# Reading a Minibinder Interface on LYR Motif-Containing Protein 2

The target is LYR motif-containing protein 2 from Kickxellaceae, a family of fungi, and the sequence used here may be only one domain of it. LYR proteins are generally small and are named for a leucine-tyrosine-arginine motif.

Target sequence: MHCTLRLATIAATKPPPLSFQQFIQRGKVIAMYRKYMRLTKRIPDKNDKREMRQWIRGDFDRYRSETDAQKIEVLLAQATRQYKEMESGMFSML

The binder is a minibinder, a small protein built from three helices joined by loops.

Starting binder sequence: SEEEREEALRRFREAAEAFDETMEKYLDDDDDDERWRADWARQKKALSEAYKEYARVEIEASDDPEEVERRFRSELEEFLNIA

Co-folded model of the target and the binder:
């Protein structure tokens, strides 16, 4: 809800380049979330998979509540590094 | 014209709303990756086309069309490169 309201507000009050920058950023957040969800499909145990997905959803909900564009970019950079570490660890488990 | 500019802005806002709905739709349906990718690609294209049309109208109305075009092009490339 807040993310949708945020995008609409900016589109209404700012030049399109600034509004489009926020759409770009939201697209990056959602794409990262889906990338993590695809990664969890490699987890063979159903309970472990569910727990991991709950953790990922919790982090994503925190990202969705953030309104500072620079802070969101920092969080995206952290998520990218964590993805690579998680992917590497899952390969050692498999 | 001002009417053309207002219509292009309206169409862009409609496409943005549809993109927003797509972003929210699949958050709770995380196992349907194939449908997500198809809808995501379709909505990215639709929003990019609406943005291009709005950009065209803004460039034609601008005192500095080369700068406006450069900004729109840069942002559009970044958007289309979202994985």
């Amino acid at each position: 809800m807040h993310c949708t309201l945020r995008l609409a507000t900016i589109a209404a009050t700012k030049p399109p380049p600034l509004s489009f920058q926020q759409f770009i950023q939201r697209g990056k957040v959602i794409a990262m979330y889906r990338k993590y969800m695809r990664l969890t499909k490699r987890i063979p145990d159903k309970n472990d998979k569910r727990e991991m997905r709950q953790w990922i959803r919790g982090d994503f909900d925190r990202y969705r509540s953030e309104t500072d564009a620079q802070k969101i970019e920092v969080l995206l950079a952290q998520a990218t590094r964590q993805y690579k570490e998680m992917e590497s660890g899952m390969f050692s488990m498999l | 014209s001002e009417e053309e500019r207002e219509e292009a802005l309206r169409r862009f806002r409609e496409a943005a709303e549809a993109f927003d709905e797509t972003m929210e739709k699949y958050l709770d349906d995380d196992d349907d990756d194939e449908r997500w990718r198809a809808d995501w690609a379709r909505q990215k294209k639709a929003l990019s086309e609406a943005y291009k049309e709005y950009a065209r109208v803004e460039i034609e109305a601008s005192d500095d069309p080369e700068e406006v075009e450069r900004r729109f092009r840069s942002e559009l490339e970044e958007f289309l490169n979202i994985a």

The site on the target has two characters. One part is greasy: a loop containing P15, P16, P17 and L18 leads into a helix carrying F20, F23, I24 and I30. The other part is strongly basic, with R34, R38, R53, R57 and R64 all within reach of the binder. The starting binder answers both. Its F12, L47 and F79 lie against target F20, while its E24, D28, D30, D31 and D33 form salt bridges with target arginines. Between these regions, binder L27, W36 and W40 cover target I30.

Every structure and every verdict below comes from computation; nothing here has been measured in a laboratory. Each mutant is compared with the baseline, meaning the best design so far, and replaces it only if it is predicted to bind better. Try answering each question before reading on.

1. Compare the E75L mutant with the baseline: which is predicted to bind the target more tightly? Neither; the two look equivalent, so the baseline stays. Position 75 is on the binder's helix 3, where E75 rests against target F20 and Q21. L75 keeps the contact with F20 and trades Q21 for I24. Leucine is hydrophobic and suits both F20 and I24, but it gives up a polar side chain beside polar Q21, and these effects may roughly cancel.

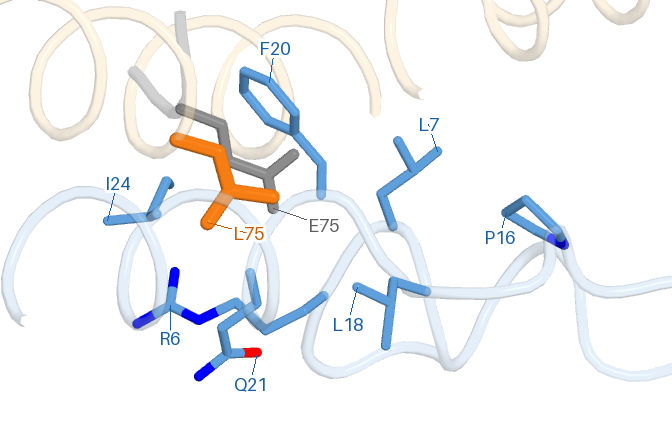
Close-up of E75L, with the old side chain in gray, the new one in orange and target residues including F20, Q21 and I24 in blue. In every panel, a dashed line is a polar contact in that particular model; some don't hold up in repeat predictions, and the text doesn't count them.

2. Evaluate how A16H and D31N together affect this binder compared with the baseline. The double mutant probably underperforms it. In the baseline, A16 on helix 1 sits against target F23, and D31, in the loop after that helix, forms a salt bridge with target R53. With both mutations the model no longer places the binder reliably, so there are no new contacts to interpret. Neutral N31 cannot form a salt bridge with R53, which may be part of the loss, but the pair cannot be separated.

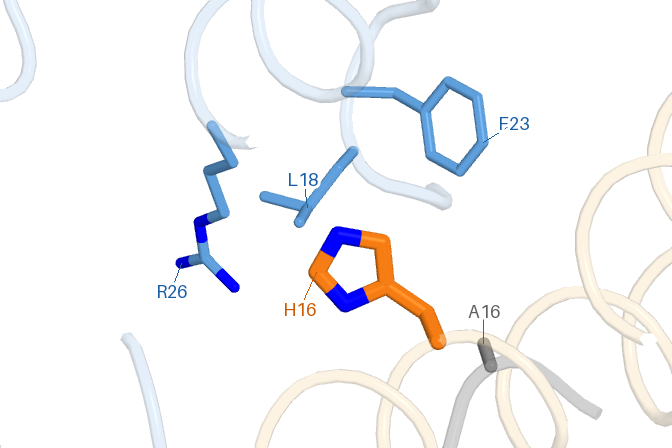
Close-up of A16H, with target residues L18, F23 and R26.

3. Give me a call on L27I with Y51F: keep, cut, or indifferent? Indifferent; predicted binding is flat. L27, on helix 1, touches target I30, Y33, F60 and R64, and its backbone hydrogen-bonds to Y33 and R57. I27 retains only the I30 contact and the backbone bond to Y33. On helix 2, Y51 and F51 both lie against target F20. The shorter contact list at position 27 carries no visible penalty, perhaps because isoleucine is still a hydrophobic partner for I30.

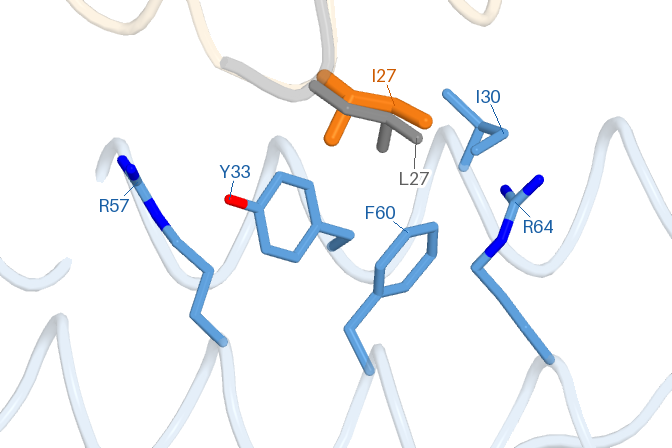
Close-up of L27I, with target residues I30, Y33, R57, F60 and R64.

4. Compare the M23L mutant with the baseline: which is predicted to bind more tightly? Neither; they come out level. M23 is on helix 1, reaching target R26 and I30. L23 loses R26 but stays against I30. One hydrophobic side chain replaces another, and the contact that survives is the greasy one, which probably explains why so little changes.

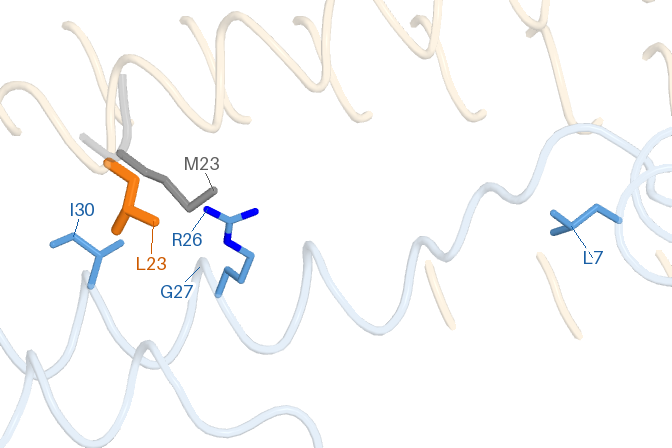
Close-up of M23L, with target residues L7, R26, G27 and I30.

5. Evaluate how A16P and R71I together affect this binder compared with the baseline. The mutant is expected to do worse. A16 is the helix 1 residue beside target F23, while R71, on helix 3, has no steady contact with the target. Once both are changed, the predicted placement is too uncertain to read. Proline is a poor fit inside a helix, so P16 may disturb helix 1, though I71 arrives with it and cannot be ruled out.

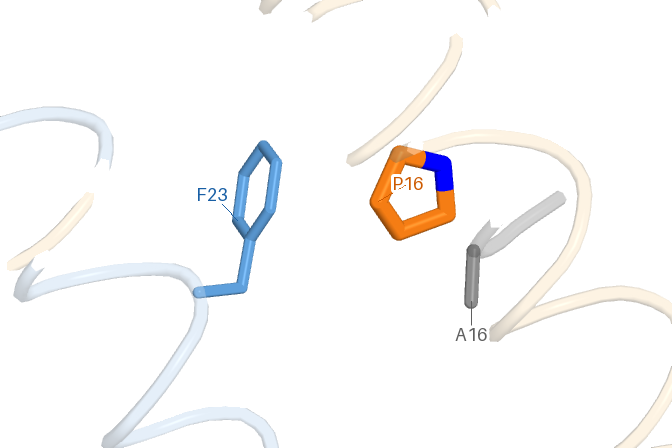
Close-up of A16P, with target residue F23.

6. Give me a call on E24D: keep, cut, or indifferent? Indifferent; the model sees no change in binding. E24 on helix 1 forms a salt bridge with target R64, and so does D24. Aspartate is one carbon shorter than glutamate but carries the same negative charge, and that charge is likely what matters next to an arginine.

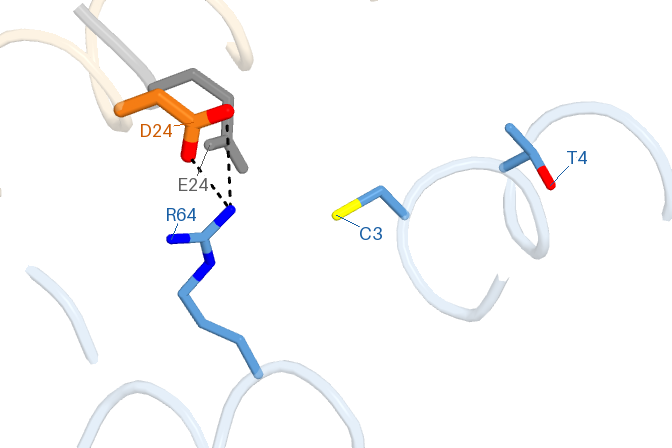
Close-up of E24D, with target residues C3, T4 and R64.

7. Compare the F72M mutant with the baseline: which is predicted to bind more tightly? Neither; they look equivalent. F72 belongs to helix 3 but makes no steady contact with the target, and M72 makes none either. Swapping one hydrophobic side chain for another away from the interface plausibly leaves the binding surface alone.

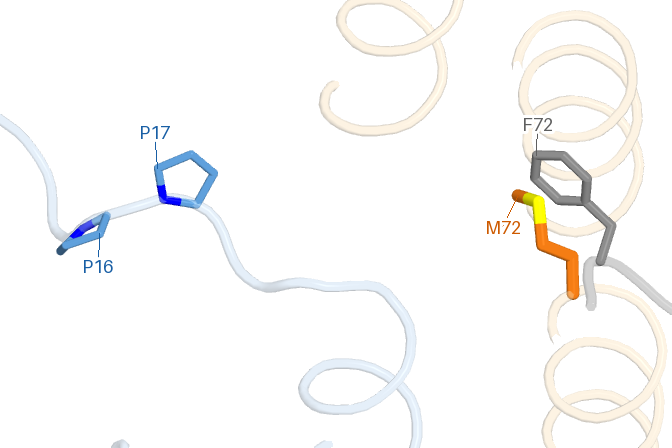
Close-up of F72M, with target residues P16 and P17.

8. Evaluate how L47I affects this binder compared with the baseline. It probably matches it. L47 on helix 2 rests against target F20. In the mutant the binder settles slightly differently: I47 meets F23 instead, and E75 on helix 3 loses its contact with Q21. Both side chains are hydrophobic and both find a phenylalanine, which may be why the shift costs nothing visible.

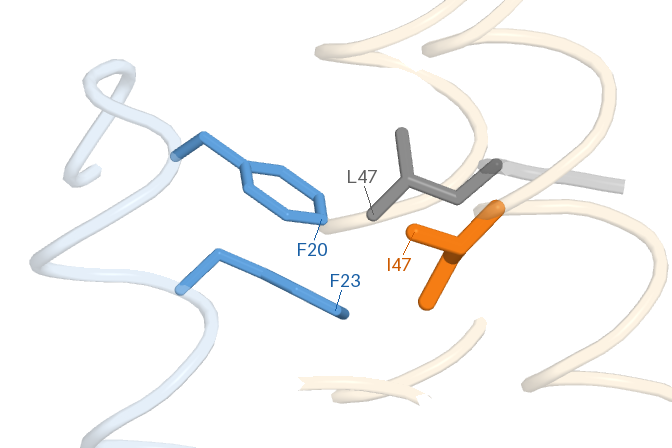
Close-up of L47I, with target residues F20 and F23.

9. Give me a call on D33Y with L47F: keep, cut, or indifferent? Cut; binding is predicted to worsen. D33, near the start of helix 2, forms salt bridges with target R34 and R38, and L47 sits farther along the same helix against F20. The mutant has no dependable predicted placement. Tyrosine cannot replace the negative charge that D33 offers two arginines, a likely contributor, but F47 changes at the same time and may share the blame.

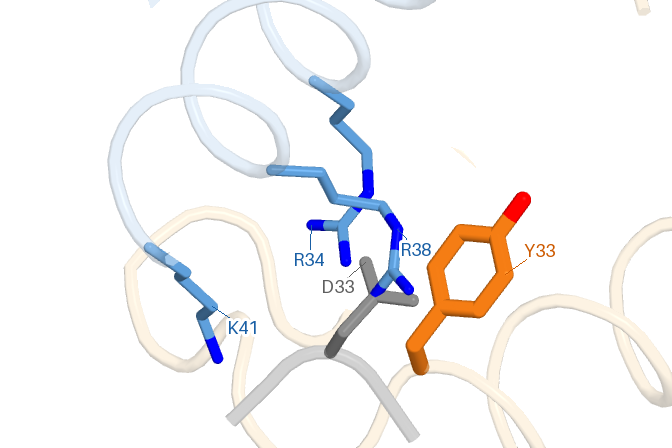
Close-up of D33Y, with target residues R34, R38 and K41.

10. Compare the V57L mutant with the baseline: which is predicted to bind more tightly? Neither; the prediction is a tie. Position 57 is on helix 2, and neither V57 nor L57 touches the target steadily. Elsewhere, binder D30 picks up a hydrogen bond to target Y33, without any visible benefit. As the mutation trades one hydrophobic residue for another outside the interface, a flat result is unsurprising.

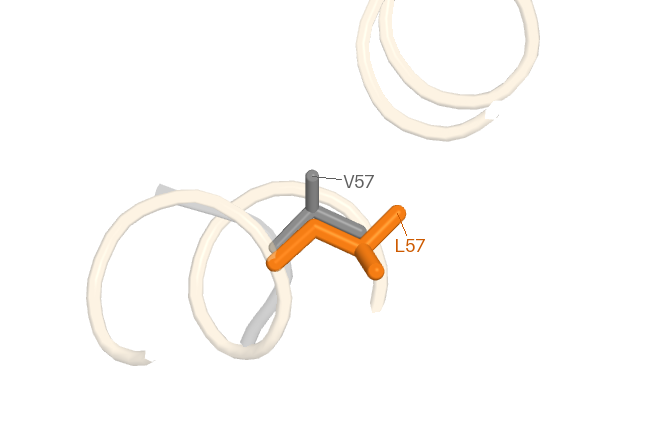
Close-up of V57L, with the old binder laid onto the new pose and no target residue near enough to be drawn.

11. Evaluate how A16W, D28Q, Y54I and E75D together affect this binder compared with the baseline. The fourfold mutant probably matches it. On helix 1, W16 reaches target P17, L18 and F23, where A16 met only F23. Q28, also on helix 1, gives up D28's salt bridge with R57 and keeps only faint contact with Y33 and R57. On helix 3, D75 stays against F20 and adds a hydrogen bond to Q21. Position 54, on helix 2, has no steady contact before or after. The added aromatic contact and the lost charge pair may offset each other, but the set cannot show this.

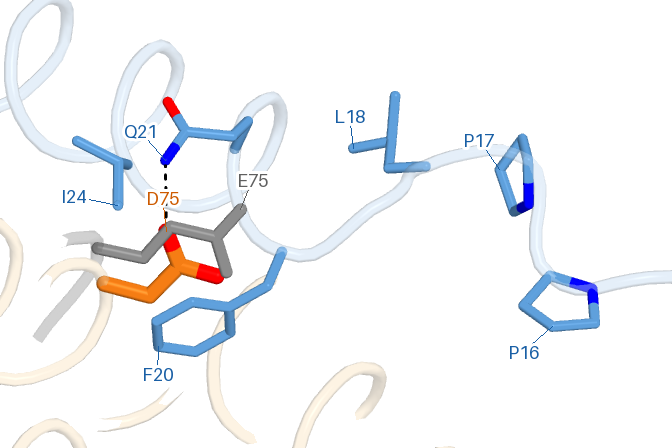
Close-up of E75D, with target residues including F20, Q21 and I24.

12. Give me a call on D30Q with E75D: keep, cut, or indifferent? Indifferent; modelled binding is flat. D30, in the loop after helix 1, forms a salt bridge with target R53. Q30 cannot, being neutral, but it lies against M37 and its backbone hydrogen-bonds to K41. On helix 3, D75 touches and hydrogen-bonds to Q21, losing the contact E75 had with F20. The new contacts may compensate for the old ones, with neither mutation tested alone here.

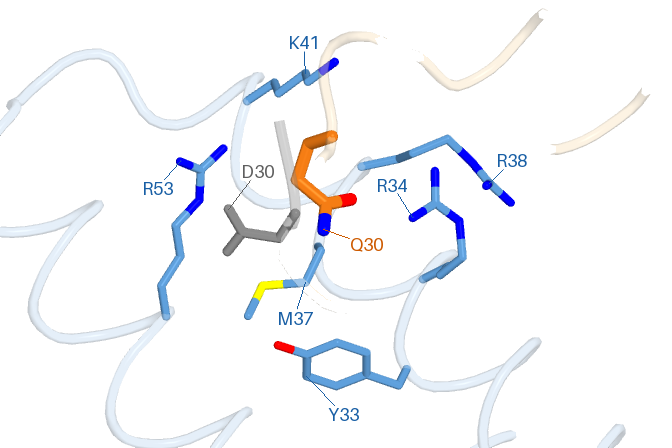
Close-up of D30Q, with target residues including R34, M37, K41 and R53.

13. Compare the W36Y mutant with the baseline: which is predicted to bind more tightly? The W36Y mutant, so Y36 is carried forward. W36 on helix 2 lies against target I30 and R34, and Y36 touches the same two residues. The binder shifts a little: Y26 gains contact with R34, while M23 loses R26 and E75 loses Q21. Tyrosine stays aromatic but is smaller and carries a hydroxyl, which may suit this spot between greasy and basic residues. The contacts alone do not settle why it wins.

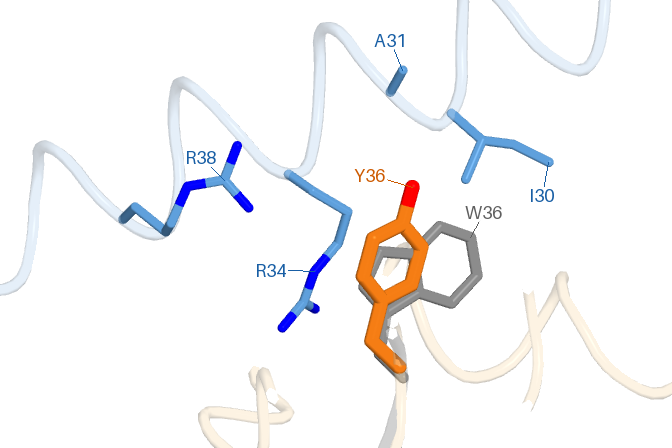
Close-up of W36Y, with target residues I30, A31, R34 and R38.

14. Evaluate how A16G affects this binder compared with the baseline, which now has Y36. It is predicted to outperform it, and G16 joins Y36 in the baseline. The contacts offer no reason: A16 on helix 1 sits against target F23, and G16, with no side chain beyond hydrogen, only grazes it. Nor is a simple need for less bulk convincing, since W16 held level earlier, albeit in company.

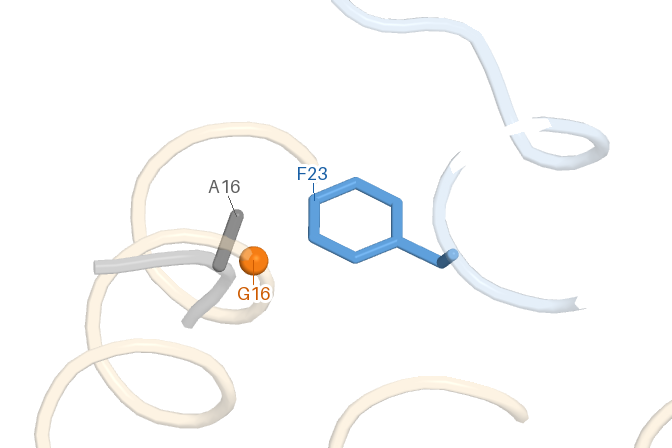
Close-up of A16G, with target residue F23.

15. Give me a call on R13Q, E17H, D20L and A83P together: keep, cut, or indifferent? Keep; binding is predicted to improve, and all four join the baseline. Three are on helix 1. R13 scarcely meets target P17, whereas Q13 lies against it and its side chain hydrogen-bonds to the backbone of L18. E17 has no steady contact; H17 reaches P15, L18 and F23, and its side chain hydrogen-bonds to the backbone of P16. D20 gives up a salt bridge with R26, and L20 rests against F23 and R26 instead. P83, at the binder's tail, makes only slight contact with A31. Some contacts vanish, including those of F19 and F79 with F23. Uncharged side chains may suit the greasy proline loop better, but no single mutation earns the credit.

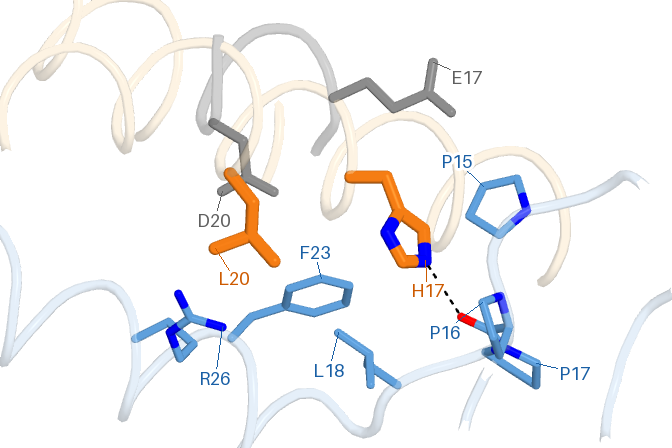
Close-up of D20L and E17H, with target residues including P15, P16, L18, F23 and R26.

16. Compare the L47N and E75M double mutant with the baseline: which is predicted to bind more tightly? The baseline does, and it stays unchanged. L47 on helix 2 now lies against both target F20 and F23, but N47 has only a weak touch on F20. On helix 3, M75 keeps F20 and adds Q21. E24 regains a salt bridge with R64, yet H17 loses its contact with P15 and its bond to the P16 backbone. Polar asparagine is a poor match for two phenylalanines, a plausible cause, though M75 may contribute.

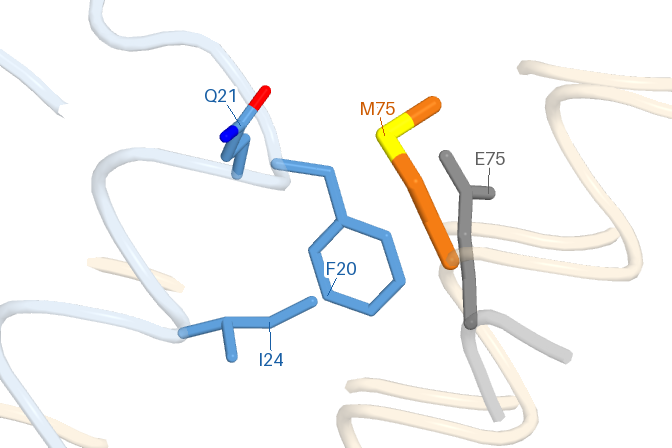
Close-up of E75M, with target residues F20, Q21 and I24.

17. Evaluate how D29Q and D30P together affect this binder compared with the baseline. The double mutant probably outperforms it, and both mutations are kept. These residues are in the loop after helix 1. In this baseline D29 forms a salt bridge with target R57, and D30's backbone hydrogen-bonds to R34. Q29 gives up the charge pair, and its backbone bonds to R34. P30 keeps its backbone bond to R34 and also lies against M37 and R53. Nearby, E24 gains I30 and a salt bridge with R64, while the backbone bonds from D28 to Y33 and from D31 to K41 disappear. P30's added nonpolar contact with M37 may help, but the two mutations are not separated.

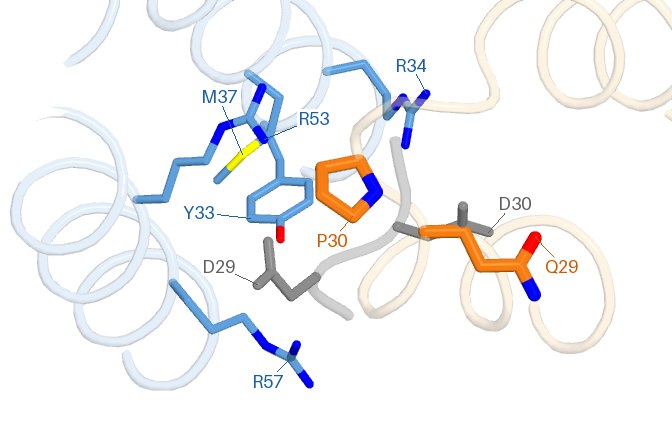
Close-up of D30P and D29Q, with target residues Y33, R34, M37, R53 and R57.

The last baseline is the best design overall, predicted to bind far better than the starting binder. It carries R13Q, A16G, E17H, D20L, D29Q, D30P, W36Y and A83P.

Final binder sequence: SEEEREEALRRFQEAGHAFLETMEKYLDQPDDDERYRADWARQKKALSEAYKEYARVEIEASDDPEEVERRFRSELEEFLNIP

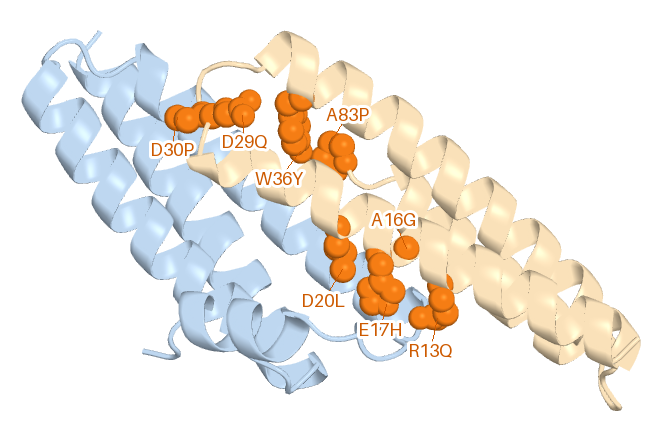
The whole final complex, with the target in pale blue, the binder in pale orange and the side chains that differ from the start as orange spheres.

What does this target want from a binder? First, the predictions favor hydrophobic cover over F20, F23 and I24. Binder F12, L47 and F79 provide much of it. Position 47 accepts leucine or isoleucine equally well, while asparagine and phenylalanine appear only in losing pairs, so they are best treated with caution. Position 75 looks tolerant: leucine alone changes nothing.

Second, the proline loop and the start of its helix appear to welcome uncharged side chains that can also hydrogen-bond, as Q13 and H17 do, with L20 against F23. That lesson comes from a group of four, so the share of each is unknown. At position 16 glycine is favored, for reasons the contacts do not reveal; histidine and proline there appear only in combinations that lose.

Third, the arginines call for acids in selected places. E24 facing R64, D28 facing R57, D31 facing R53 and D33 facing R34 and R38 all persist in the final design. At position 24 either acid serves. Losing the acid at 31 or 33 coincides with a worse prediction, each time alongside another mutation. Yet not every acid is essential: Q28 appears in a set that holds level, and the loop at 29 and 30 does better with glutamine and proline together.

Finally, the middle of the site favors a tyrosine at position 36, beside R34, over a tryptophan. This is the clearest single-residue preference here with contacts on both sides of the change, and it suggests that a modest aromatic can serve better than a larger one. All of this is what the predictions favor, and only experiment can say whether any of these designs binds.